Target, an exosome protein from Hadesarchaea archaeon: MRPPLREVTVRVLVHATEDENKIMGALKNFLPSKIRVERVELEGHYGNPLVLLKARVRGKEVEEVLSFLLDRIENLASLFPKFERHLDKEGNLYLRLDKQEACGGRWVLKEGDEVIHLTLKGGGLKKRELLEFLRTKGGKWKGSGEDT

Starting antibody Fv: VH: DVQLQESGPSLVKPSQTLSLTCSVTGDSVSDYIWSWIRKFPGNRLEYMGYVALDDKTYYNPSLKSRISITRDTSKNQYYLDLNSVTTEDTATYYCANYNFDYWGQGTLVTVSA VL: DIVLTQSPATLSVTPGNSVSLSCRASQSVRSSLHWYQQKSHESPRLLIKYGSLRASGIPSRFRGRGRGTRFRLSINSVETEDFGMYFCQQGRSFPFTFGGGTKLEIK

The predicted pose of the binder on its target:
């Protein structure tokens, strides 16, 4: 079967008044240990310093990240109404995780600005196949076990 | 290269507080979510709880209000306190990270009169 | 709490033969089932994550499969270093729980 995803990219902005180490920690407890987090210094609209933390997950580590997301996102079902709103034309899925909840070890989708941005790049599934994969939390993709 | 080492008493009397330290080297304690696990005689493992990056804690209900997990980023350590122990708390105690990639060597604590 | 039941409790095997260990959950853990090896006087060592993903440095003779409530760990061509305890652990529902273990011993 085609893999559901090829790549996961992670981006989070860290404002000058925030604890960068805590936000880095949230990423480290979410990402496989082999994945390096890149730090980029930026300047905001008013010249204020910002830090962008970003990571790119490819290869075999994608399945580990995906397994984590399917297991730990508490409100994954919140995506299912109007699912296409979270996709681009290439079929990439965009998720936003609550940045503060992540620092507490909780993984909650939310709207708004204080989020960790995830881009889940497709591995060849069509939109309906990806939705079904998420509804079953990977059951059809693995094709194994006795969990029907 | 993260390494964990438990330290504390090997013998505690009933009704006392069991207090253990996990010392972290190779990375900052502030970067991880940290757990305590114990293994009873007879090979039964129990997950005790964790302390998160924002110092919030999550405990196994089986331990009720007896447990406290804290951390001290200035010492690069985190701690277990278990109040009002009984002989049933005799176990090997392990520190570990949230994903269980890193484990300490374990320390045996015997609760005996 | 989710109860994990491991079977058999003890498995005797001659080195070179293959074995399979079972873990059953009292309710679905989806793919959040992990396997650990623990040798005498050592800490647990993560073998398999999420039912089937080998941890770093784990030999290919270790294979995990399963989803939902039924999981198996296979060891092809058991080597002498493989003897010890094997535990499953679920990470789906807090508190996380462990199985009672399977002892793998030389026949």
């Amino acid at each position: 079967m085609r893999p559901p995803l090829r790549e996961v990219t992670v981006r989070v902005l860290v404002h000058a008044t925030e604890d960068e180490n805590k936000i880095m920690g949230a990423l480290k407890n979410f990402l496989p240990s082999k994945i390096r987090v890149e730090r980029v210094e930026l300047e905001g609209h008013y010249g204020n310093p910002l830090v962008l933390l970003k990571a790119r997950v490819r290869g075999k580590e994608v399945e580990e990240v995906l397994s984590f997301l399917l297991d730990r996102i508490e409100n994954l079902a919140s995506l299912f109404p109007k699912f296409e709103r979270h996709l681009d034309k290439e079929g990439n899925l965009y998720l936003r995780l609550d940045k503060q909840e992540a620092c507490g070890g909780r993984w909650v989708l939310k709207e708004g600005d204080e989020v960790i941005h995830l881009t889940l790049k497709g591995g060849g599934l069509k939109k309906r196949e990806l939705l079904e994969f998420l509804r079953t939390k990977g059951g059809k993709w693995k094709g194994s076990g006795e969990d029907t | 290269d993260v390494q964990l080492q438990e330290s504390g008493p090997s013998l505690v009397k009933p009704s006392q507080t069991l207090s253990l330290t996990c010392s972290v080297t190779g990375d900052s304690v502030s970067d991880y979510i940290w757990s305590w696990i114990r293994k009873f005689p007879g090979n039964r493992l129990e997950y005790m709880g964790y302390v998160a990056l924002d110092d919030k804690t999550y405990y196994n209900p089986s331990l009720k209000s007896r447990i406290s997990i804290t951390r001290d980023t200035s010492k690069n350590q985190y701690y277990l306190d278990l109040n009002s122990v009984t002989t049933e708390d005799t176990a090997t105690y392990y520190c570990a990270n949230y994903n269980f990639d890193y484990w300490g060597q374990g320390t045996l604590v015997t609760v005996s009169a | 709490d989710i109860v994990l039941t491991q079977s058999p409790a003890t498995l005797s095997v001659t080195p070179g033969n293959s074995v399979s260990l079972s873990c059953r959950a009292s309710q679905s853990v989806r793919s959040s089932l992990h396997w650990y090896q623990q040798k005498s006087h050592e800490s647990p060592r993560l073998l398999i994550k999420y039912g089937s993903l080998r941890a770093s440095g784990i030999p290919s003779r270790f294979r995990g499969r399963g989803r939902g409530t039924r999981f198996r760990l296979s060891i092809n061509s058991v080597e002498t270093e493989d003897f010890g305890m094997y535990f499953c652990q679920q990470g789906r529902s807090f508190p996380f729980t462990f199985g009672g273990g399977t002892k793998l011993e030389i026949k």

The site was largely helical. The heavy chain lay against target residues Gly25 to Asn29, Arg72, Cys103 and Gly104, while the light chain covered Glu63 to Asp71 and reached Lys137 to Lys142. Antibody residues carry the prefix H: or L: and are numbered sequentially along each chain; target residues have no prefix.

All structures and outcomes here were computed, so they are plausible predictions that remain untested. Each candidate was made from and compared with the reference, the best design up to that point.

## Candidate 1

H:Asn99→Tyr, in CDR-H3, was predicted to impair binding. Asparagine had hydrogen-bonded to the backbone of Asn29. Tyrosine instead packed against Asn29 and Phe68 and bonded to Trp107, which apparently did not compensate.

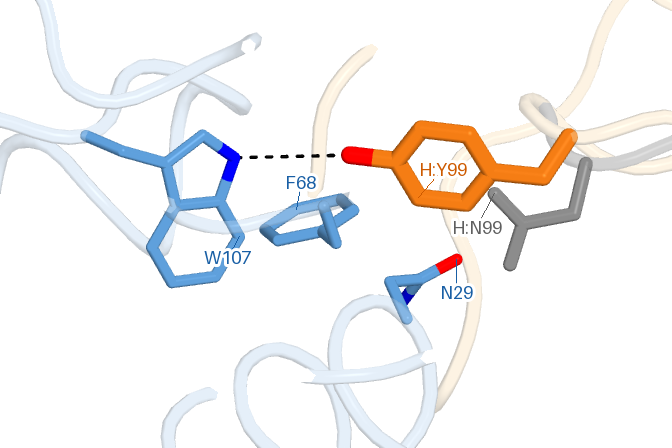
H:Asn99→Tyr near Asn29, Phe68 and Trp107, with the old side chain gray, the new one orange and target residues blue. The close-ups each come from a single predicted structure, whose polar contacts are dashed; the text goes by what most predictions agree on, which may be fewer bonds.

## Candidate 2

Together, H:Tyr58→Phe and H:Tyr98→Glu were predicted to impair binding severely, and no reliable complex emerged. H:Tyr58 had only grazed Gly104, whereas H:Tyr98 in CDR-H3 had packed against Arg72 and hydrogen-bonded to it. Losing that ring was a plausible cause, although the substitutions were not separated.

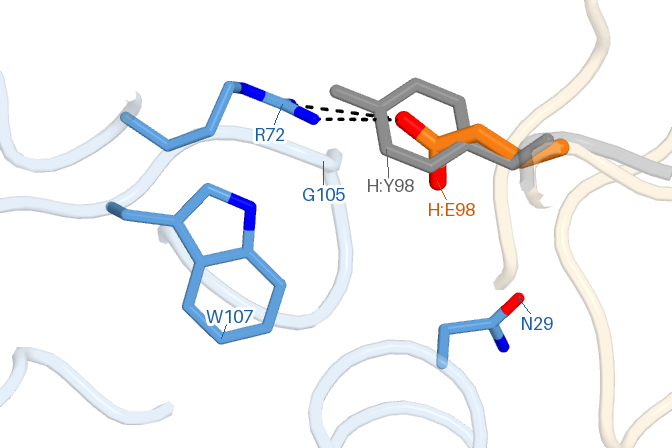
H:Tyr98→Glu with Asn29, Arg72, Gly105 and Trp107.

## Candidate 3

For L:Tyr50→Thr, in CDR-L2, the prediction was a large impairment of binding. The tyrosine had rested on Ser67 and Phe68. Threonine was probably too small to cover this surface, and the antibody could no longer be placed with confidence.

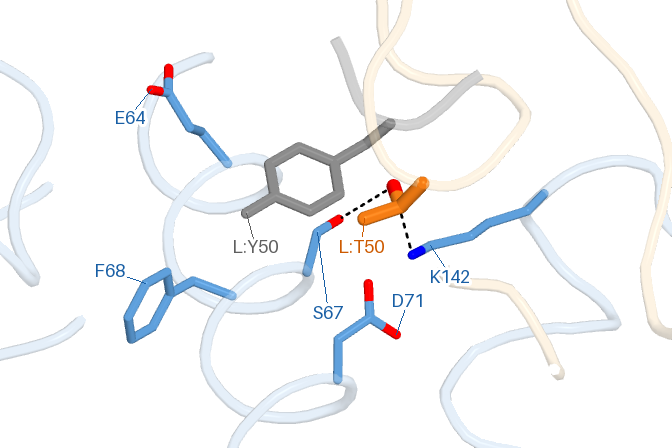
L:Tyr50→Thr with Glu64, Ser67, Phe68, Asp71 and Lys142.

## Candidate 4

H:Asp31→Glu with L:Tyr50→Leu was also predicted to impair binding greatly, leaving the pose uncertain. H:Asp31 in CDR-H1 had formed a salt bridge with Lys28, and glutamate kept the charge on a longer side chain. Leucine offered Phe68 a nonpolar partner but no flat ring. Either change could have been responsible.

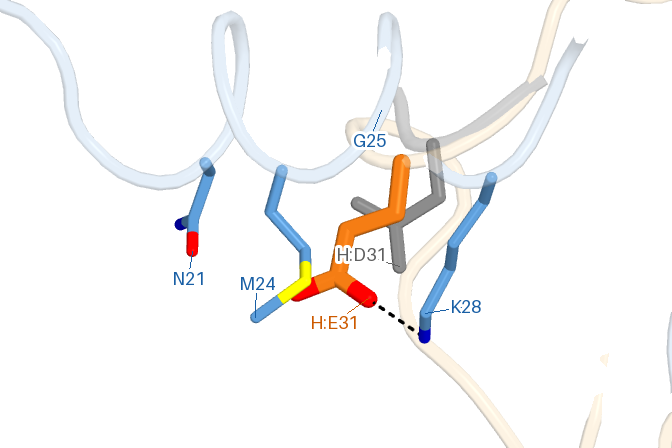
H:Asp31→Glu with Asn21, Met24, Gly25 and Lys28.

## Candidate 5

L:Gly91→Lys left predicted binding essentially unchanged. This CDR-L3 position made only marginal contact with Arg72 before and after, so the added charge probably had little to act on.

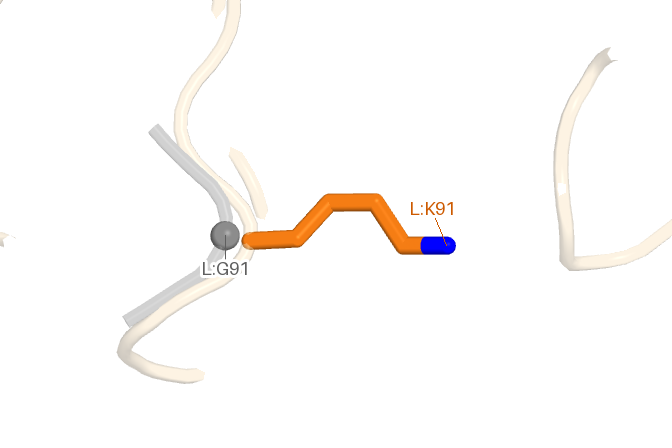
L:Gly91→Lys, with no target residue close enough to be drawn.

## Candidate 6

L:Val29→Ile, in CDR-L1, likewise made no appreciable difference to predicted binding. Neither side chain touched the target consistently, and the starting design remained the reference.

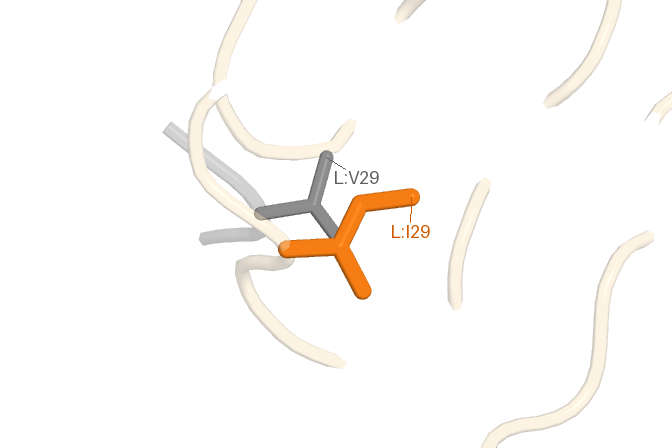
L:Val29→Ile, with no target residue near enough to show.

## Candidate 7

Combining H:Ser30→Phe with L:Tyr50→Gln was predicted to impair binding sharply and gave no dependable structure. H:Ser30 had only brushed Asn21, while glutamine removed the ring from Ser67 and Phe68. The result fitted a need for an aromatic residue there, though the bulky new phenylalanine may have contributed.

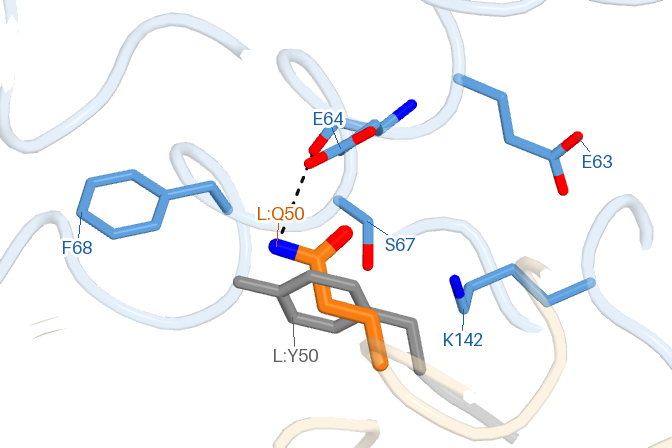
L:Tyr50→Gln with Glu63, Glu64, Ser67, Phe68 and Lys142.

## Candidate 8

With H:Tyr58→Ile and H:Tyr98→Phe, predicted binding stayed about level, and neither was kept. Isoleucine lost the faint contact with Gly104. Phenylalanine could not hydrogen-bond to Arg72 and only skimmed it and Asn29; elsewhere, L:Arg67 stopped packing on Gly139. The hydroxyl of H:Tyr98 therefore seemed dispensable, at least in this pairing.

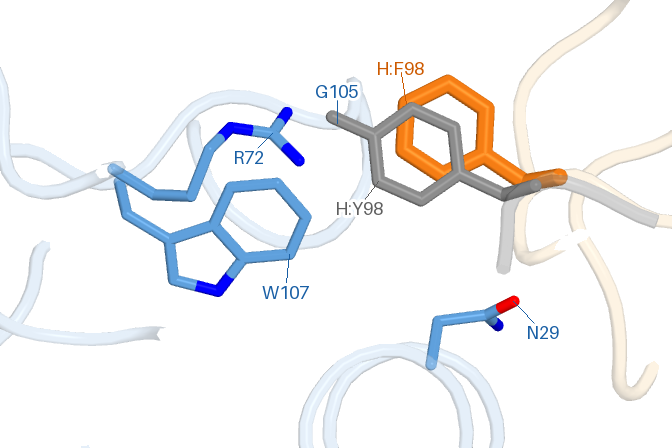
H:Tyr98→Phe with Asn29, Arg72, Gly105 and Trp107.

## Candidate 9

The pair H:Asp54→Glu and L:Leu53→Arg was predicted to impair binding heavily. H:Asp54 in CDR-H2 had lain at the edge of Cys103 and Gly104, and L:Leu53 in CDR-L2 had packed on Glu63 and Glu64. Although arginine might seem to suit those acids, no credible pose resulted. Either longer side chain may have fitted poorly.

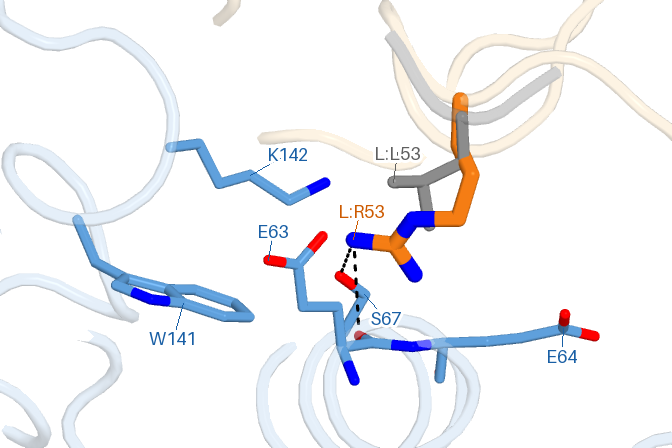
L:Leu53→Arg with Glu63, Glu64, Ser67, Trp141 and Lys142.

## Candidate 10

H:Ile33→Gly alone was predicted to impair binding drastically, with no well-defined complex. This CDR-H1 isoleucine had packed against Asn29 and bonded to it through its backbone. Glycine removed the packing surface and may also have loosened the loop.

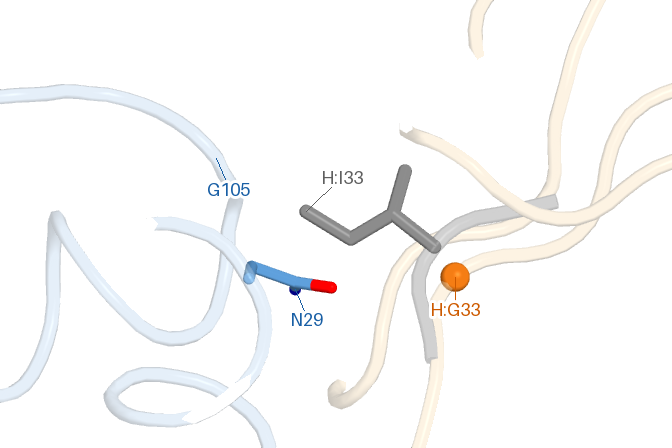
H:Ile33→Gly with Asn29 and Gly105.

## Candidate 11

L:Arg30→Asn together with L:Ser52→Asp was predicted to improve binding. In CDR-L1, the arginine had held a positive charge close to Lys137; asparagine removed that charge, kept the packing and hydrogen-bonded to Asp71. In CDR-L2, aspartate turned a hydrogen bond with Lys142 into a salt bridge, though it sat near the like charge of Glu63.

Elsewhere, H:Tyr50 bonded to the Gly104 backbone, H:Asp54 packed on Cys103 and L:Ser32 packed on Asp71. Better charge matching probably helped, but neither substitution could be credited alone. Both entered the new reference.

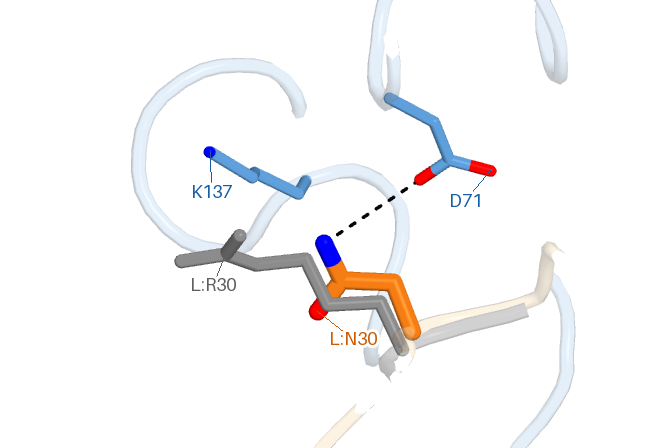
L:Arg30→Asn with Asp71 and Lys137.

## Candidate 12

H:Phe100→Leu, in CDR-H3, was predicted to impair binding and was discarded. Neither residue had a steady target contact, yet the H:Tyr50 bond to Gly104 and the H:Asp54 packing on Cys103 disappeared. The phenylalanine may have supported the binding loops indirectly.

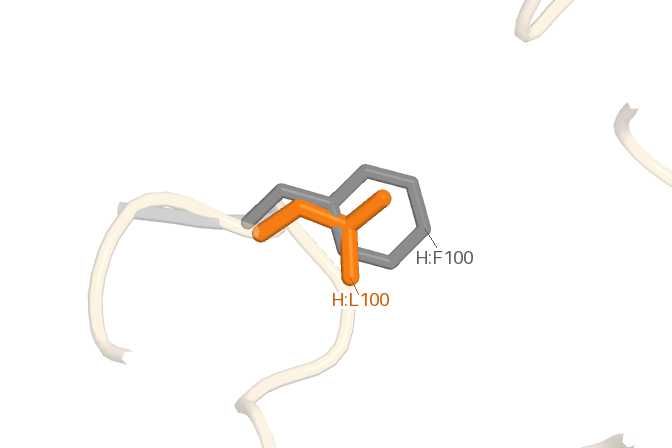
H:Phe100→Leu, with no target residue within drawing range.

## Candidate 13

An improvement in binding was predicted for H:Asp31→Leu with L:Tyr50→Phe. Leucine gave up the salt bridge to Lys28 and a backbone bond to Asn29, but packed across Asn21, Met24 and Lys28, suggesting that this helix face suited a nonpolar side chain. Phenylalanine no longer packed on Glu64 but retained the contacts with Ser67 and Phe68 and a backbone bond to Lys142.

H:Ser30 gained a hydrogen bond to Asn21, while those from H:Ile33 to Asn29, H:Tyr50 to Gly104 and H:Asp54 to Cys103 were lost. The gain could not be divided between the substitutions, and both were carried forward.

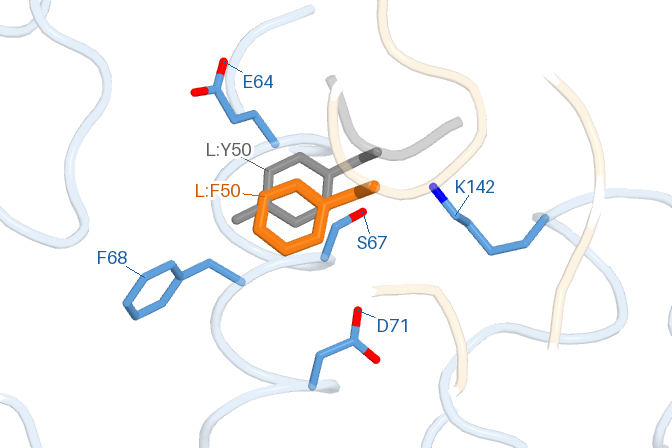
L:Tyr50→Phe with Glu64, Ser67, Phe68, Asp71 and Lys142.

## Candidate 14

H:Leu31→Ile plus H:Leu53→Phe was predicted to impair binding markedly, and the model found no trustworthy pose. H:Leu53 in CDR-H2 had fitted against Gly25, Ala26 and Cys103, with a backbone-to-backbone bond to the last. A ring may have been too large there, or isoleucine's different branching may have disturbed the packing on Asn21, Met24 and Lys28.

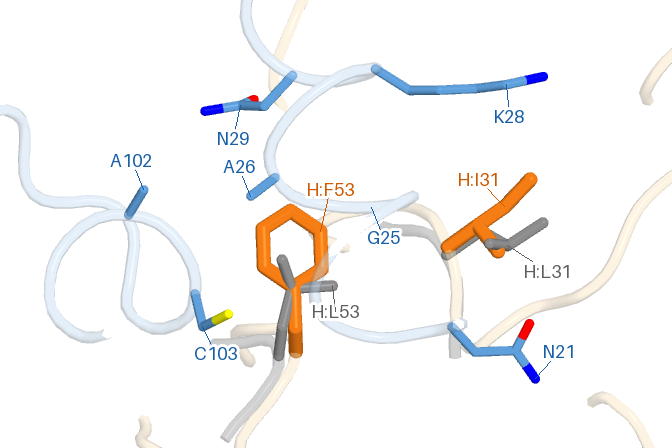
H:Leu53→Phe and H:Leu31→Ile with Asn21, Gly25, Ala26, Lys28, Asn29 and Cys103.

## Candidate 15

For H:Ile33→Thr with H:Asp54→Trp, a severe impairment of binding was predicted, and the complex was unresolved. Threonine offered less nonpolar surface where isoleucine had packed on Asn29, and tryptophan added considerable bulk where aspartate had met Cys103. Both were plausible causes.

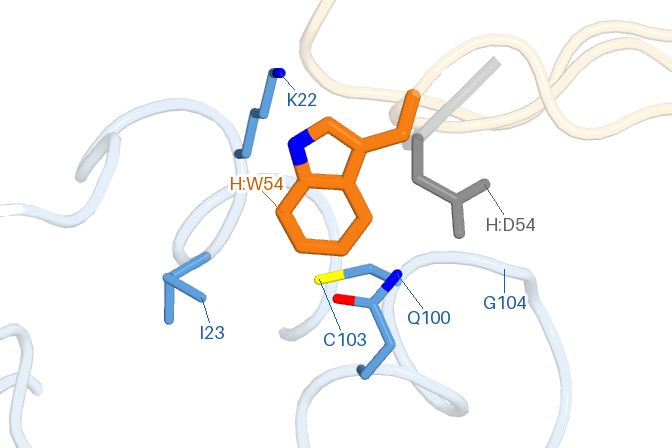
H:Asp54→Trp with Lys22, Ile23, Gln100, Cys103 and Gly104.

## Candidate 16

H:Asn99→Tyr, now made on the updated reference, was again predicted to impair binding. Tyrosine once more exchanged the bond to the Asn29 backbone for packing on Asn29 and Phe68, this time without bonding to Trp107. The repeat suggested a preference for the small polar side chain.

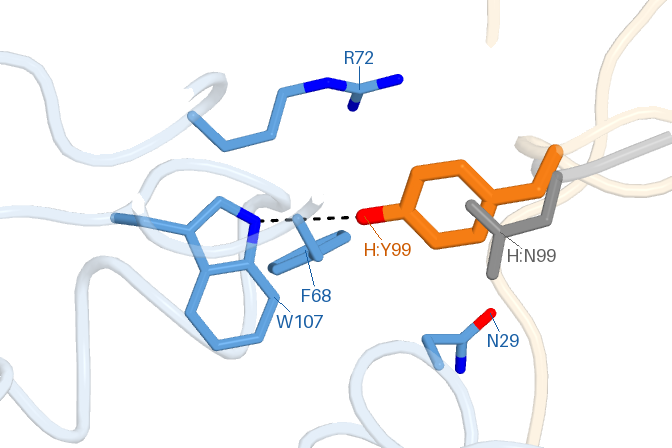
H:Asn99→Tyr with Asn29, Phe68, Arg72 and Trp107.

## Candidate 17

H:Asp54→Asn was predicted to improve binding and was retained. Asparagine kept the packing on Cys103 and restored the backbone-to-backbone bond with it. H:Tyr50 regained its bond to Gly104, H:Tyr98 bonded to the Gly105 backbone, and L:Arg67 packed on Lys142. Removing the charge without adding bulk probably let CDR-H2 settle against this uncharged stretch.

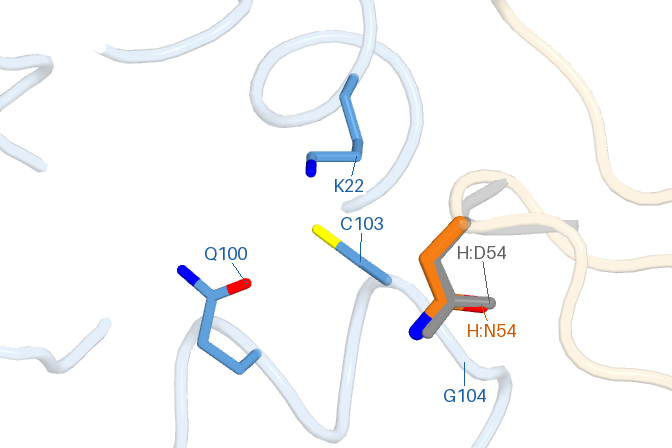
H:Asp54→Asn with Lys22, Gln100, Cys103 and Gly104.

## Final design

Candidate 17 was the best overall, with a confidently modelled interface and far better predicted binding than the start. It carried H:Asp31→Leu, H:Asp54→Asn, L:Arg30→Asn, L:Tyr50→Phe and L:Ser52→Asp.

Final sequences: VH: DVQLQESGPSLVKPSQTLSLTCSVTGDSVSLYIWSWIRKFPGNRLEYMGYVALNDKTYYNPSLKSRISITRDTSKNQYYLDLNSVTTEDTATYYCANYNFDYWGQGTLVTVSA VL: DIVLTQSPATLSVTPGNSVSLSCRASQSVNSSLHWYQQKSHESPRLLIKFGDLRASGIPSRFRGRGRGTRFRLSINSVETEDFGMYFCQQGRSFPFTFGGGTKLEIK

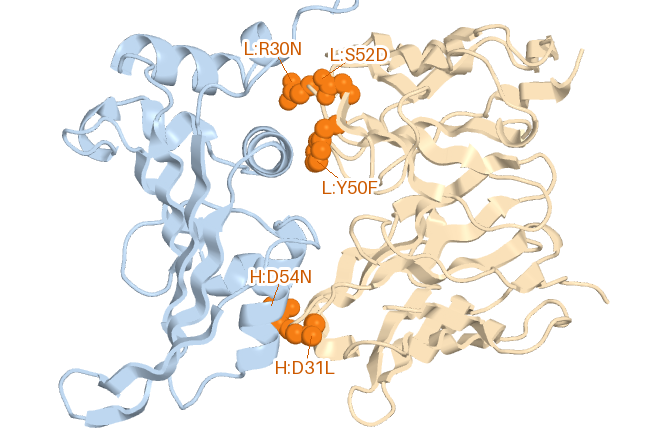
The whole final complex, with the target pale blue, the binder pale orange and side chains that differ from the start as orange spheres.

## What the target favored

On the heavy chain, the predictions favored nonpolar packing along the Asn21 to Asn29 helix, from H:Leu31, H:Ile33 and H:Leu53, and a small polar H:Asn99 to bond with the Asn29 backbone. Beside Cys103, they favored a compact, neutral H:Asn54. Tyrosine or phenylalanine was tolerated at position H:98, near Arg72, and H:Phe100 appeared to matter without touching the target.

On the light chain, they favored an aromatic ring at L:50 over Ser67 and Phe68, with the hydroxyl optional. A neutral L:30 near Lys137 and an acidic L:52 facing Lys142 were favored as a pair. L:Lys49 and L:Leu53 held the Glu63 and Glu64 patch in both the starting and final models.

The clearest changes to avoid were those predicted to impair binding on their own: threonine at L:50, glycine at H:33, tyrosine at H:99 and leucine at H:100. Larger side chains at H:53, H:54 and L:53, and glutamate at H:98, were also suspect, but were tested only alongside other substitutions.